The binder covered a largely helical face of PhoU, a phosphate transport regulatory protein from Actinomycetes, where hydrophobic side chains lay among charged ones. It met this surface with two helices joined by a loop. All structures and changes in binding described here were computed, not measured.

Target sequence: MRDAYHEELDSIGEGLVEMARLVGSAVGRATTAMLDADLKLAESVIAADQKVDDLQHDLEARAIALLARQQPVATDLRIVVTSLRMSADLERSGDLAQHVAKLARLRFPESAVPRDLHATILEMGQLAQRLMAKAAEVIITEGRRPGCSSWSRTTTRWTCCTGLLFQHLI

Starting binder sequence: DDDDDDEEEEERRRRIEKATQKVSGLQRQYNKMMKSLVEGLERVPSGDDDEKYEEFRKDLKKYLKDMKRAEREIDELLEELRDQ

Backbone model:
Amino acid sequence: MRDAYHEELDSIGEGLVEMARLVGSAVGRATTAMLDADLKLAESVIAADQKVDDLQHDLEARAIALLARQQPVATDLRIVVTSLRMSADLERSGDLAQHVAKLARLRFPESAVPRDLHATILEMGQLAQRLMAKAAEVIITEGRRPGCSSWSRTTTRWTCCTGLLFQHLI
Amino acid sequence: DDDDDDEEEEERRRRIEKATQKVSGLQRQYNKMMKSLVEGLERVPSGDDDEKYEEFRKDLKKYLKDMKRAEREIDELLEELRDQ
């Protein structure tokens, strides 16, 4: 029961990371579609929004089930509540990327962005992708900080370690 | 084992809470800026110069500056989380 509980908490964090990666991809592709007046790319971004919405609903259902079955308190309750808030903010970011793609489609074959603003918009889109990736990295780092039996950095995935790695927080 | 564990756990909760609140705040700030950007693009015709165009151009520079600041803040947070 305790091991299943921690696995469910970890899976919520992994769901947030997947949402952030999907939203970052949508932002980058929407930016490109808008700058290049790329109708097919814009349509692919619009179509992909369903997956972000599906992930949010799945994550909310898992969080509600965890709350009902395990009744977490203190730190774990705060993690679940924050995860729900972050999923809502990520879904909103995905919706905004979809709106950008819809604008690119609406203005096709004309550019949705004036030529003298292309460099600025490109820089903003690249920066937005980086911010989404970094937000996911914070979530991963926070989820991995509490000790477990062991950590290894030789793989592409983190495995938990005991309390000596706790000092990574400062 | 009892008192020391409780104090260390409370400090860890505070650090996690601070980091989480910072990321949440940055995400909301990003969403507000992006909403304003989308609304500006909807109102500004492509390819033409006018007063609304210049206003939007100035707003974009401000948004980019604010986003760069947000990136520096999250980079500092990530360094704190990785550094001992």
């Amino acid at each position: 029961m305790r091991d299943a509980y921690h696995e469910e908490l970890d899976s919520i964090g992994e769901g947030l990371v997947e949402m952030a990666r999907l939203v970052g991809s949508a932002v980058g592709r929407a930016t490109t579609a808008m700058l290049d007046a790329d109708l097919k790319l814009a349509e692919s971004v619009i179509a992909a929004d369903q997956k972000v919405d599906d992930l949010q609903h799945d994550l909310e259902a898992r969080a509600i089930a965890l709350l009902a079955r395990q009744q977490p308190v203190a730190t774990d309750l705060r993690i679940v509540v924050t995860s729900l808030r972050m999923s809502a903010d990520l879904e909103r970011s995905g919706d905004l990327a979809q709106h950008v793609a819809k604008l690119a489609r609406l203005r096709f074959p004309e550019s949705a962005v004036p030529r003298d603003l292309h460099a600025t918009i490109l820089e903003m889109g690249q920066l937005a992708q980086r911010l989404m990736a970094k937000a996911a990295e914070v979530i991963i780092t926070e989820g991995r900080r509490p000790g477990c039996s062991s950590w290894s950095r030789t793989t592409t995935r983190w495995t938990c370690c005991t309390g000596l790695l706790f000092q990574h927080l400062i | 084992d009892d008192d020391d564990d409780d104090e260390e756990e409370e400090e860890r909760r505070r650090r996690i809470e601070k980091a989480t609140q910072k990321v949440s705040g940055l995400q909301r700030q990003y969403n507000k800026m992006m909403k304003s950007l989308v609304e500006g693009l909807e109102r500004v015709p492509s390819g033409d110069d006018d007063e609304k165009y210049e206003e939007f151009r100035k707003d974009l520079k401000k948004y980019l500056k604010d986003m760069k600041r947000a990136e520096r803040e999250i980079d500092e947070l990530l360094e704190e989380l990785r550094d001992q």

L37V, in the binder's first helix, was predicted to bind more tightly than the starting design. Leucine and valine both only grazed target I121 and M124, so the local contacts did not explain the gain. Farther away, binder R13 exchanged a hydrogen bond to target T75 for one to H6 and a salt bridge with D76. The substitution was carried forward.

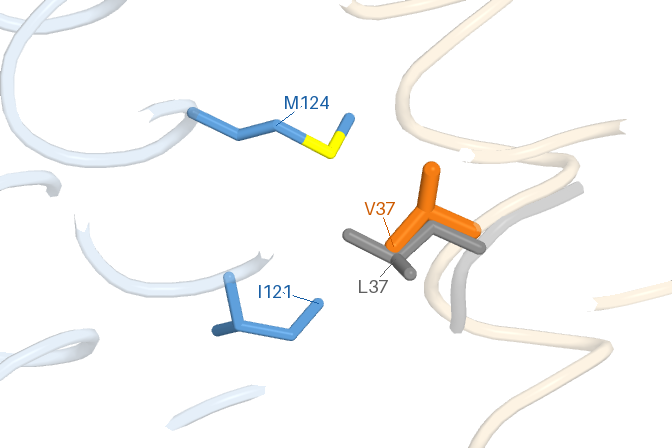
L37V beside target I121 and M124, with the old side chain in gray, the new one in orange and target residues in blue. In every panel, a dashed line is a polar contact in that particular model; the discussion ignores those that don't recur across predictions.

A variant combining Y30M in the first helix with V44Y in the loop ranked level with the best design so far and was not kept. Methionine rested against target A128 and M132 as tyrosine had, suggesting that this hydrophobic site did not require a ring. Position 44 remained at the fringe of target P114.

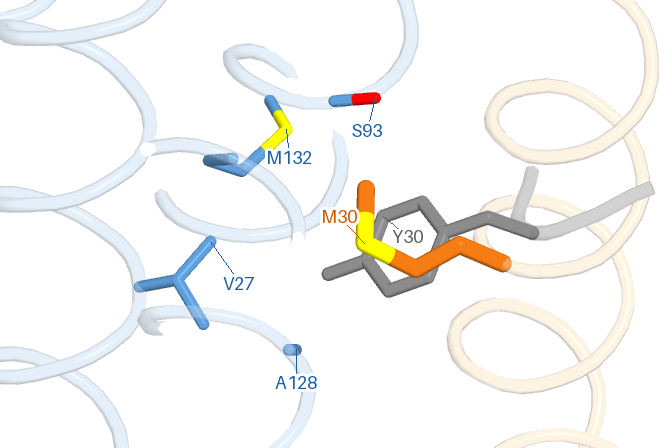
Y30M with target V27, S93, A128 and M132.

V38I, also in the first helix, was predicted to be tolerated. Valine touched target H99, and the larger isoleucine reached L96 and V100 as well. The wider contact brought no net benefit, and valine was retained.

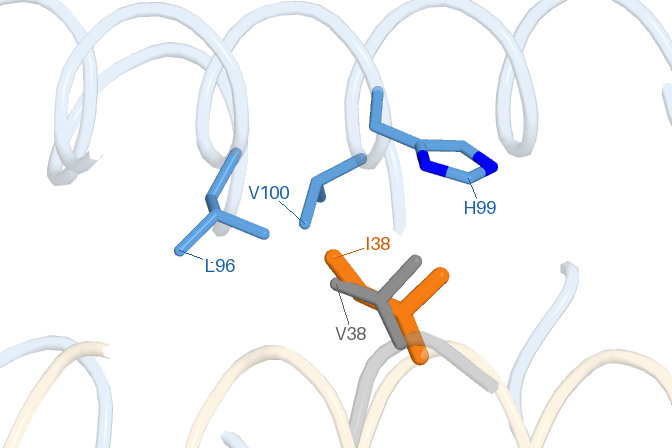
V38I with target L96, H99 and V100.

R12P left the ranking essentially unchanged and was set aside. The binder's arginine had lain against target R145, an unfavorable pairing of positive charges, whereas proline made no lasting contact. Any relief of repulsion may have been offset by the loss of the hydrogen bond between binder R13 and target H6.

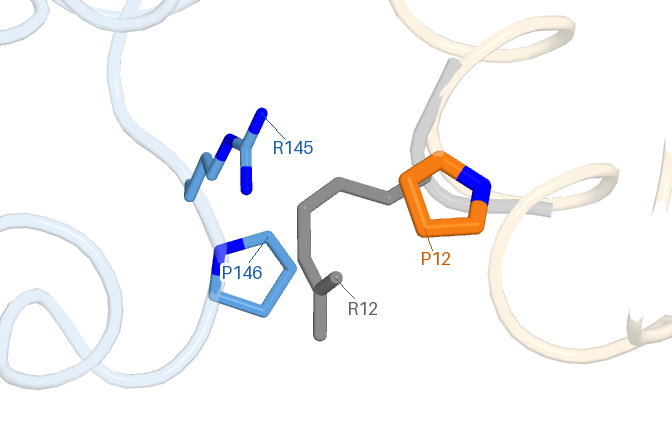
R12P near target R145 and P146.

At the neighboring position, R13E was predicted to bind more weakly and was rejected. Arginine had touched target T75, hydrogen-bonded to H6 and paired with D76. Glutamate instead formed a hydrogen bond to T75 and a salt bridge with R78. The new partners apparently did not compensate, perhaps because the reversed charge was poorly suited to the vicinity of acidic D76.

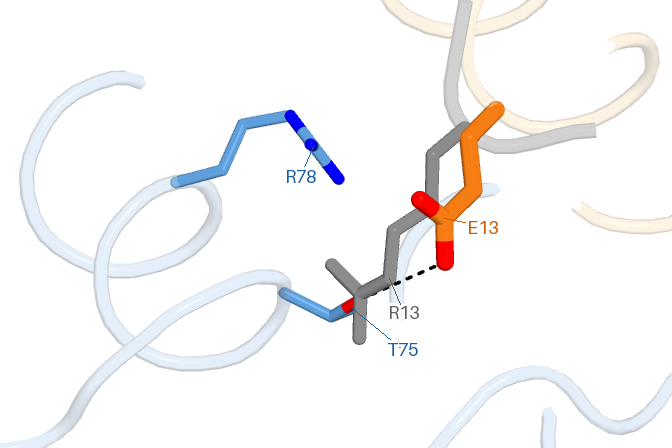
R13E with target T75 and R78, the old binder superimposed on the new pose.

Together, I16T and T20V in the first helix were predicted to be tolerated, though they were not adopted. Residue 16 kept its contact with target E142 but lost I79. Valine at 20, lacking a hydroxyl, no longer hydrogen-bonded to E142, but stayed against T82 and reached M86. Added hydrophobic contact may have balanced the losses.

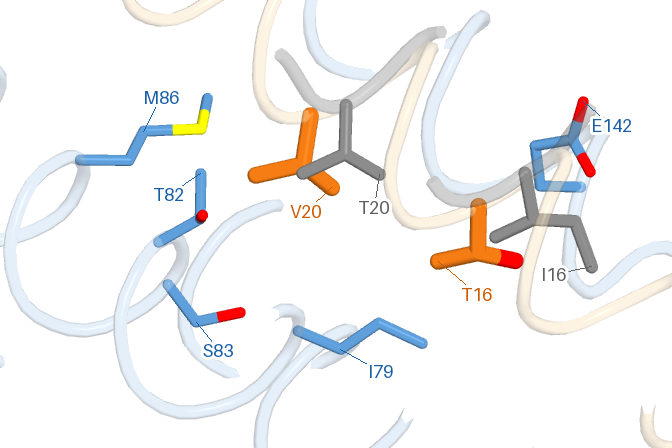
T20V and I16T with target I79, T82, S83, M86 and E142.

The first-helix pair E10M and K35E ranked about the same as the best design so far, which stood. Position 10 scarcely met target T75 with either side chain. Lysine at 35 had only brushed target L96, while glutamate lay against both L96 and R92 and formed a salt bridge with the latter. This bridge yielded no overall gain, possibly because water competes well for exposed charges.

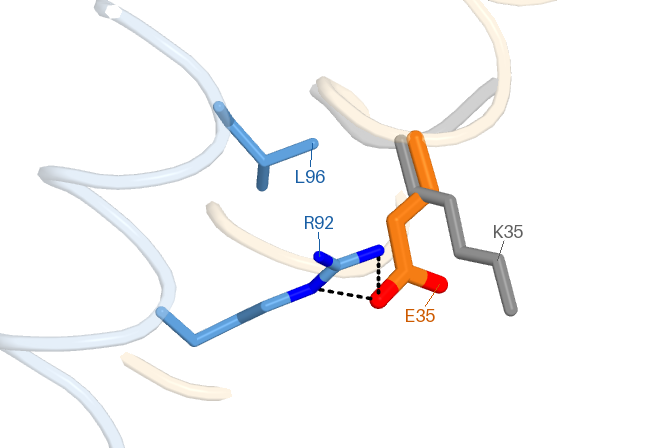
K35E with target R92 and L96.

Predicted binding was similarly unaffected by E17Y, which was not retained. Glutamate in the first helix had contacted target T75 and formed a salt bridge with R78. Tyrosine simply leaned against R78, suggesting that an aromatic contact could stand in for the charge pair.

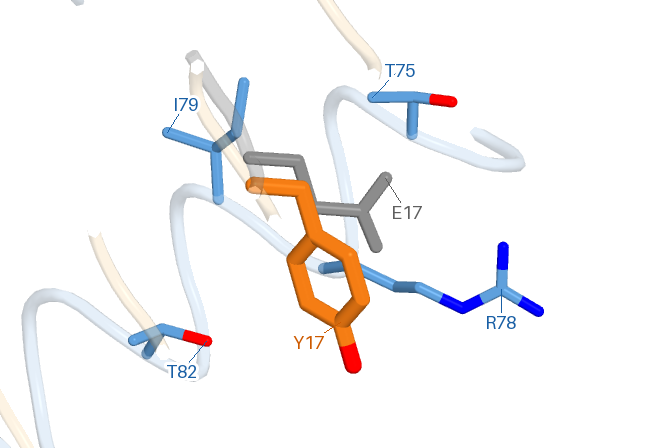
E17Y with target T75, R78, I79 and T82.

In the second helix, the combination of E71P and L77I was predicted to be severely damaging and was discarded. Binder E71 had formed salt bridges with target R130 and K134 while touching L127 and L131. Proline stayed near L127, R130 and L131 but made neither bridge, and isoleucine at 77 lost the leucine's contact with target V138. Proline also lacks the backbone hydrogen that a helix needs and may have distorted this one, although the two substitutions were not tested separately.

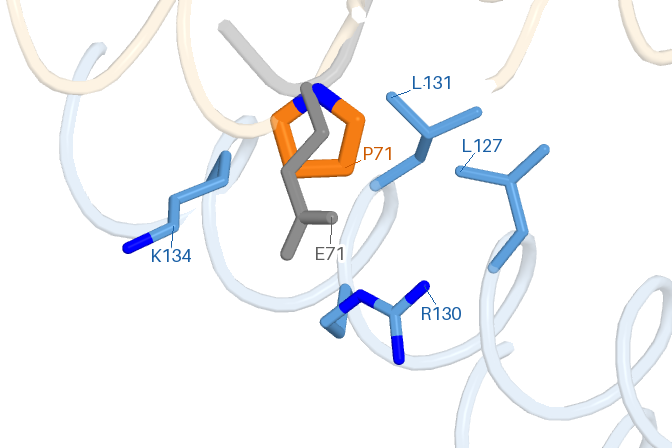
E71P with target L127, R130, L131 and K134.

The loop substitution P45R ranked neither higher nor lower and was left out. Proline had only skimmed target R107. Arginine gained a salt bridge with target E110 but brought its positive charge close to R107, and these effects may have canceled.

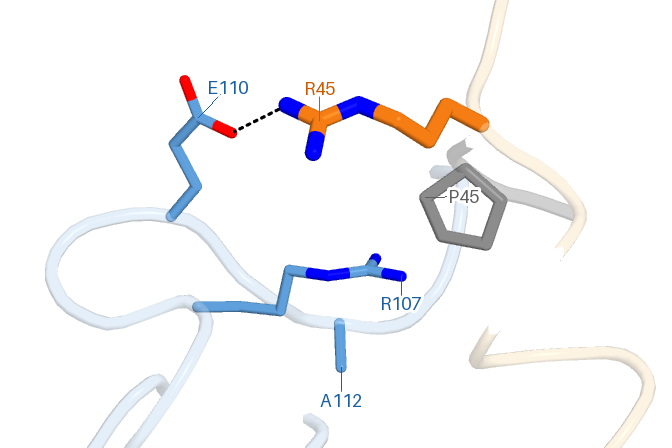
P45R with target R107, E110 and A112.

R12G with E71Q, one in each helix, was predicted to bind more weakly and was not carried forward. Glycine lost the contact with target R145. Glutamine touched target L127 and hydrogen-bonded to its backbone, but gave up the L131 contact and the salt bridges to R130 and K134. Since proline at 12 had been tolerated, the loss of E71 was the likelier cause, though a helix-weakening effect of glycine could not be excluded.

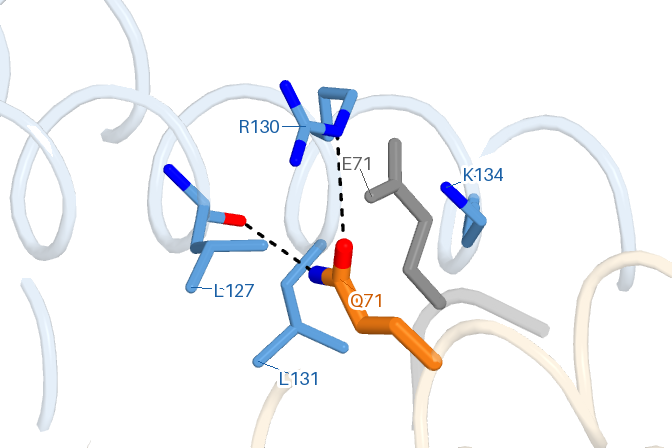
E71Q with target L127, R130, L131 and K134.

Y63F and I74L, both in the second helix, were together predicted to be advantageous, and this variant became the best design so far. Phenylalanine settled against target M124, which tyrosine had only grazed. Leucine at 74 kept the contact with target K134 but traded A135 and V138 for L131. Binder M34 also gained contacts with target L96 and M124, while binder M67 lost M124 and A128. A better hydrophobic fit was a plausible explanation, but neither substitution could be credited alone.

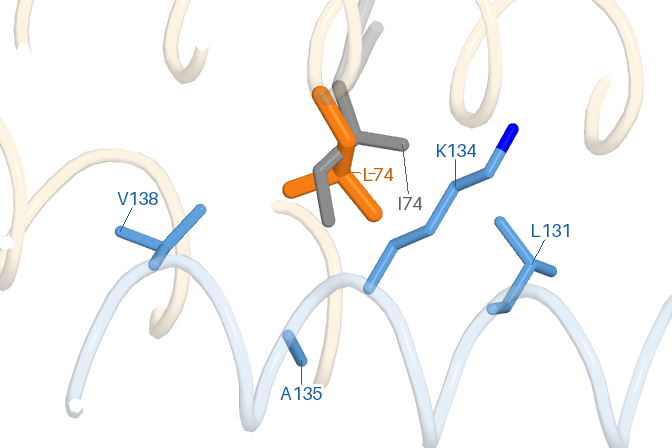
I74L with target L131, K134, A135 and V138.

One position along, D75Q was predicted to be tolerated but was not kept. A hydrogen bond replaced the aspartate's salt bridge with target K134, and binder E71 lost its own bridge to that lysine. Charge pairing with K134 therefore appeared dispensable when a polar contact remained.

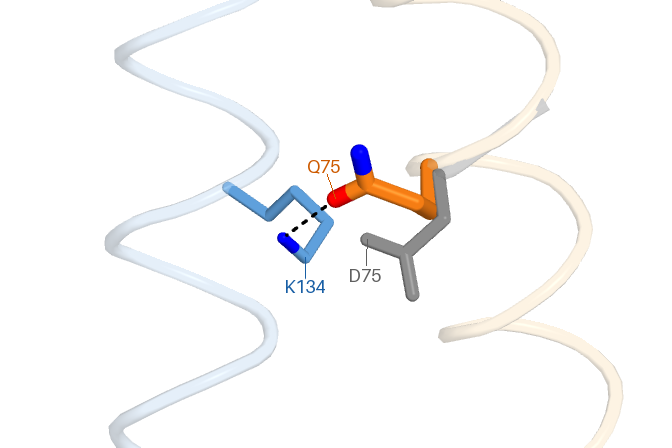
D75Q beside target K134.

With V23I in the first helix, the ranking held steady, and valine stayed. Both side chains touched target M86 and V138, and isoleucine reached I139 in place of A135. This hydrophobic site seemed to accept either branched residue.

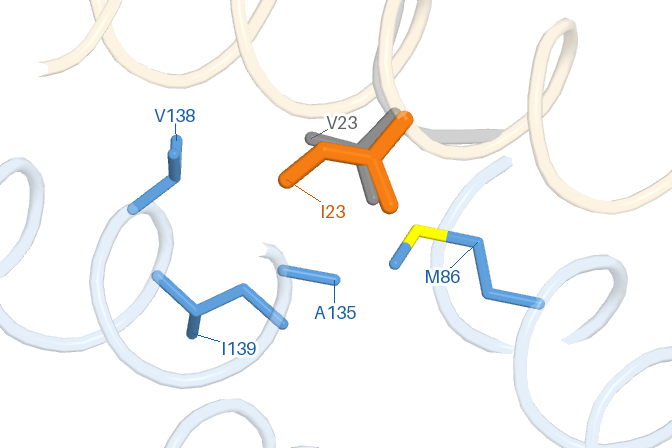
V23I with target M86, A135, V138 and I139.

R57K, in the second helix, made no appreciable difference to predicted binding and was not adopted. Both residues lay against target L117, a contact that probably depended more on their hydrocarbon stems than on their charged tips.

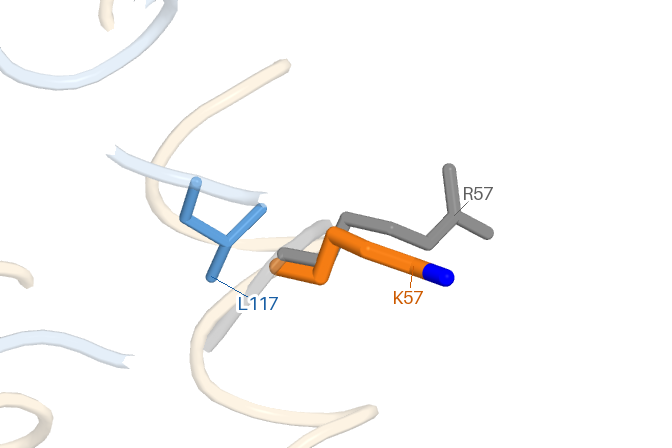
R57K beside target L117.

L78K, near the end of that helix, ranked alongside the best design so far without displacing it. Leucine had touched target E137 and V138. Lysine lost V138 and formed a salt bridge with E137, while binder R82 lost its bridge to the same residue, so one charge pair seemed merely to replace another.

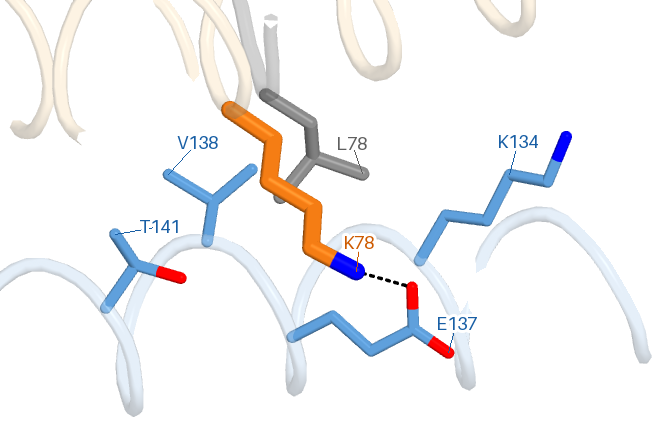
L78K with target K134, E137, V138 and T141.

The best design overall carried L37V, Y63F and I74L. It ranked far higher than the starting design, and its interface was predicted with confidence.

Final binder sequence: DDDDDDEEEEERRRRIEKATQKVSGLQRQYNKMMKSVVEGLERVPSGDDDEKYEEFRKDLKKFLKDMKRAERELDELLEELRDQ

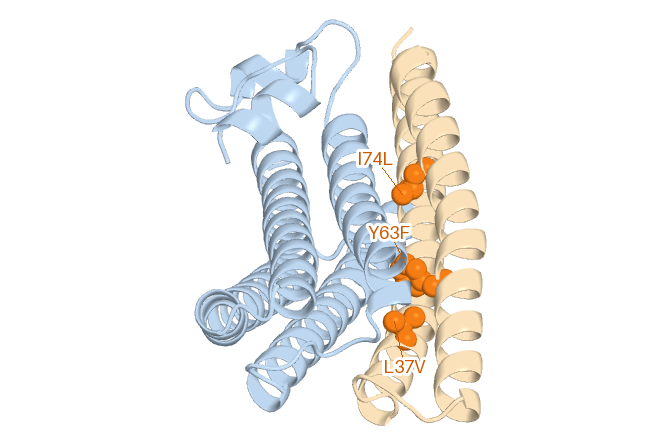
The final complex, with the target in pale blue, the binder in pale orange and side chains that differ from the start as orange spheres.

For this target, the predictions favored a hydrophobic core bordered by complementary charges. Binder positions 23, 30, 34, 56, 60, 63, 64, 67 and 74 carried the core, covering target M86, L96, L117, I121, M124, L127, L131 and M132, although several were never varied. Valine was preferred to leucine at 37, and F63 with L74 was preferred as a pair, while extra bulk at 23 or 38 added nothing. Among the binder's charges, the predictions supported arginine at 13, facing target H6 and D76, and less directly glutamate at 71, facing target R130 and K134. New salt bridges at 35, 45 and 78 offered no net advantage. The changes to avoid were charge reversal at 13 and, on the evidence of paired substitutions, loss of glutamate at 71, particularly to a helix-disrupting proline.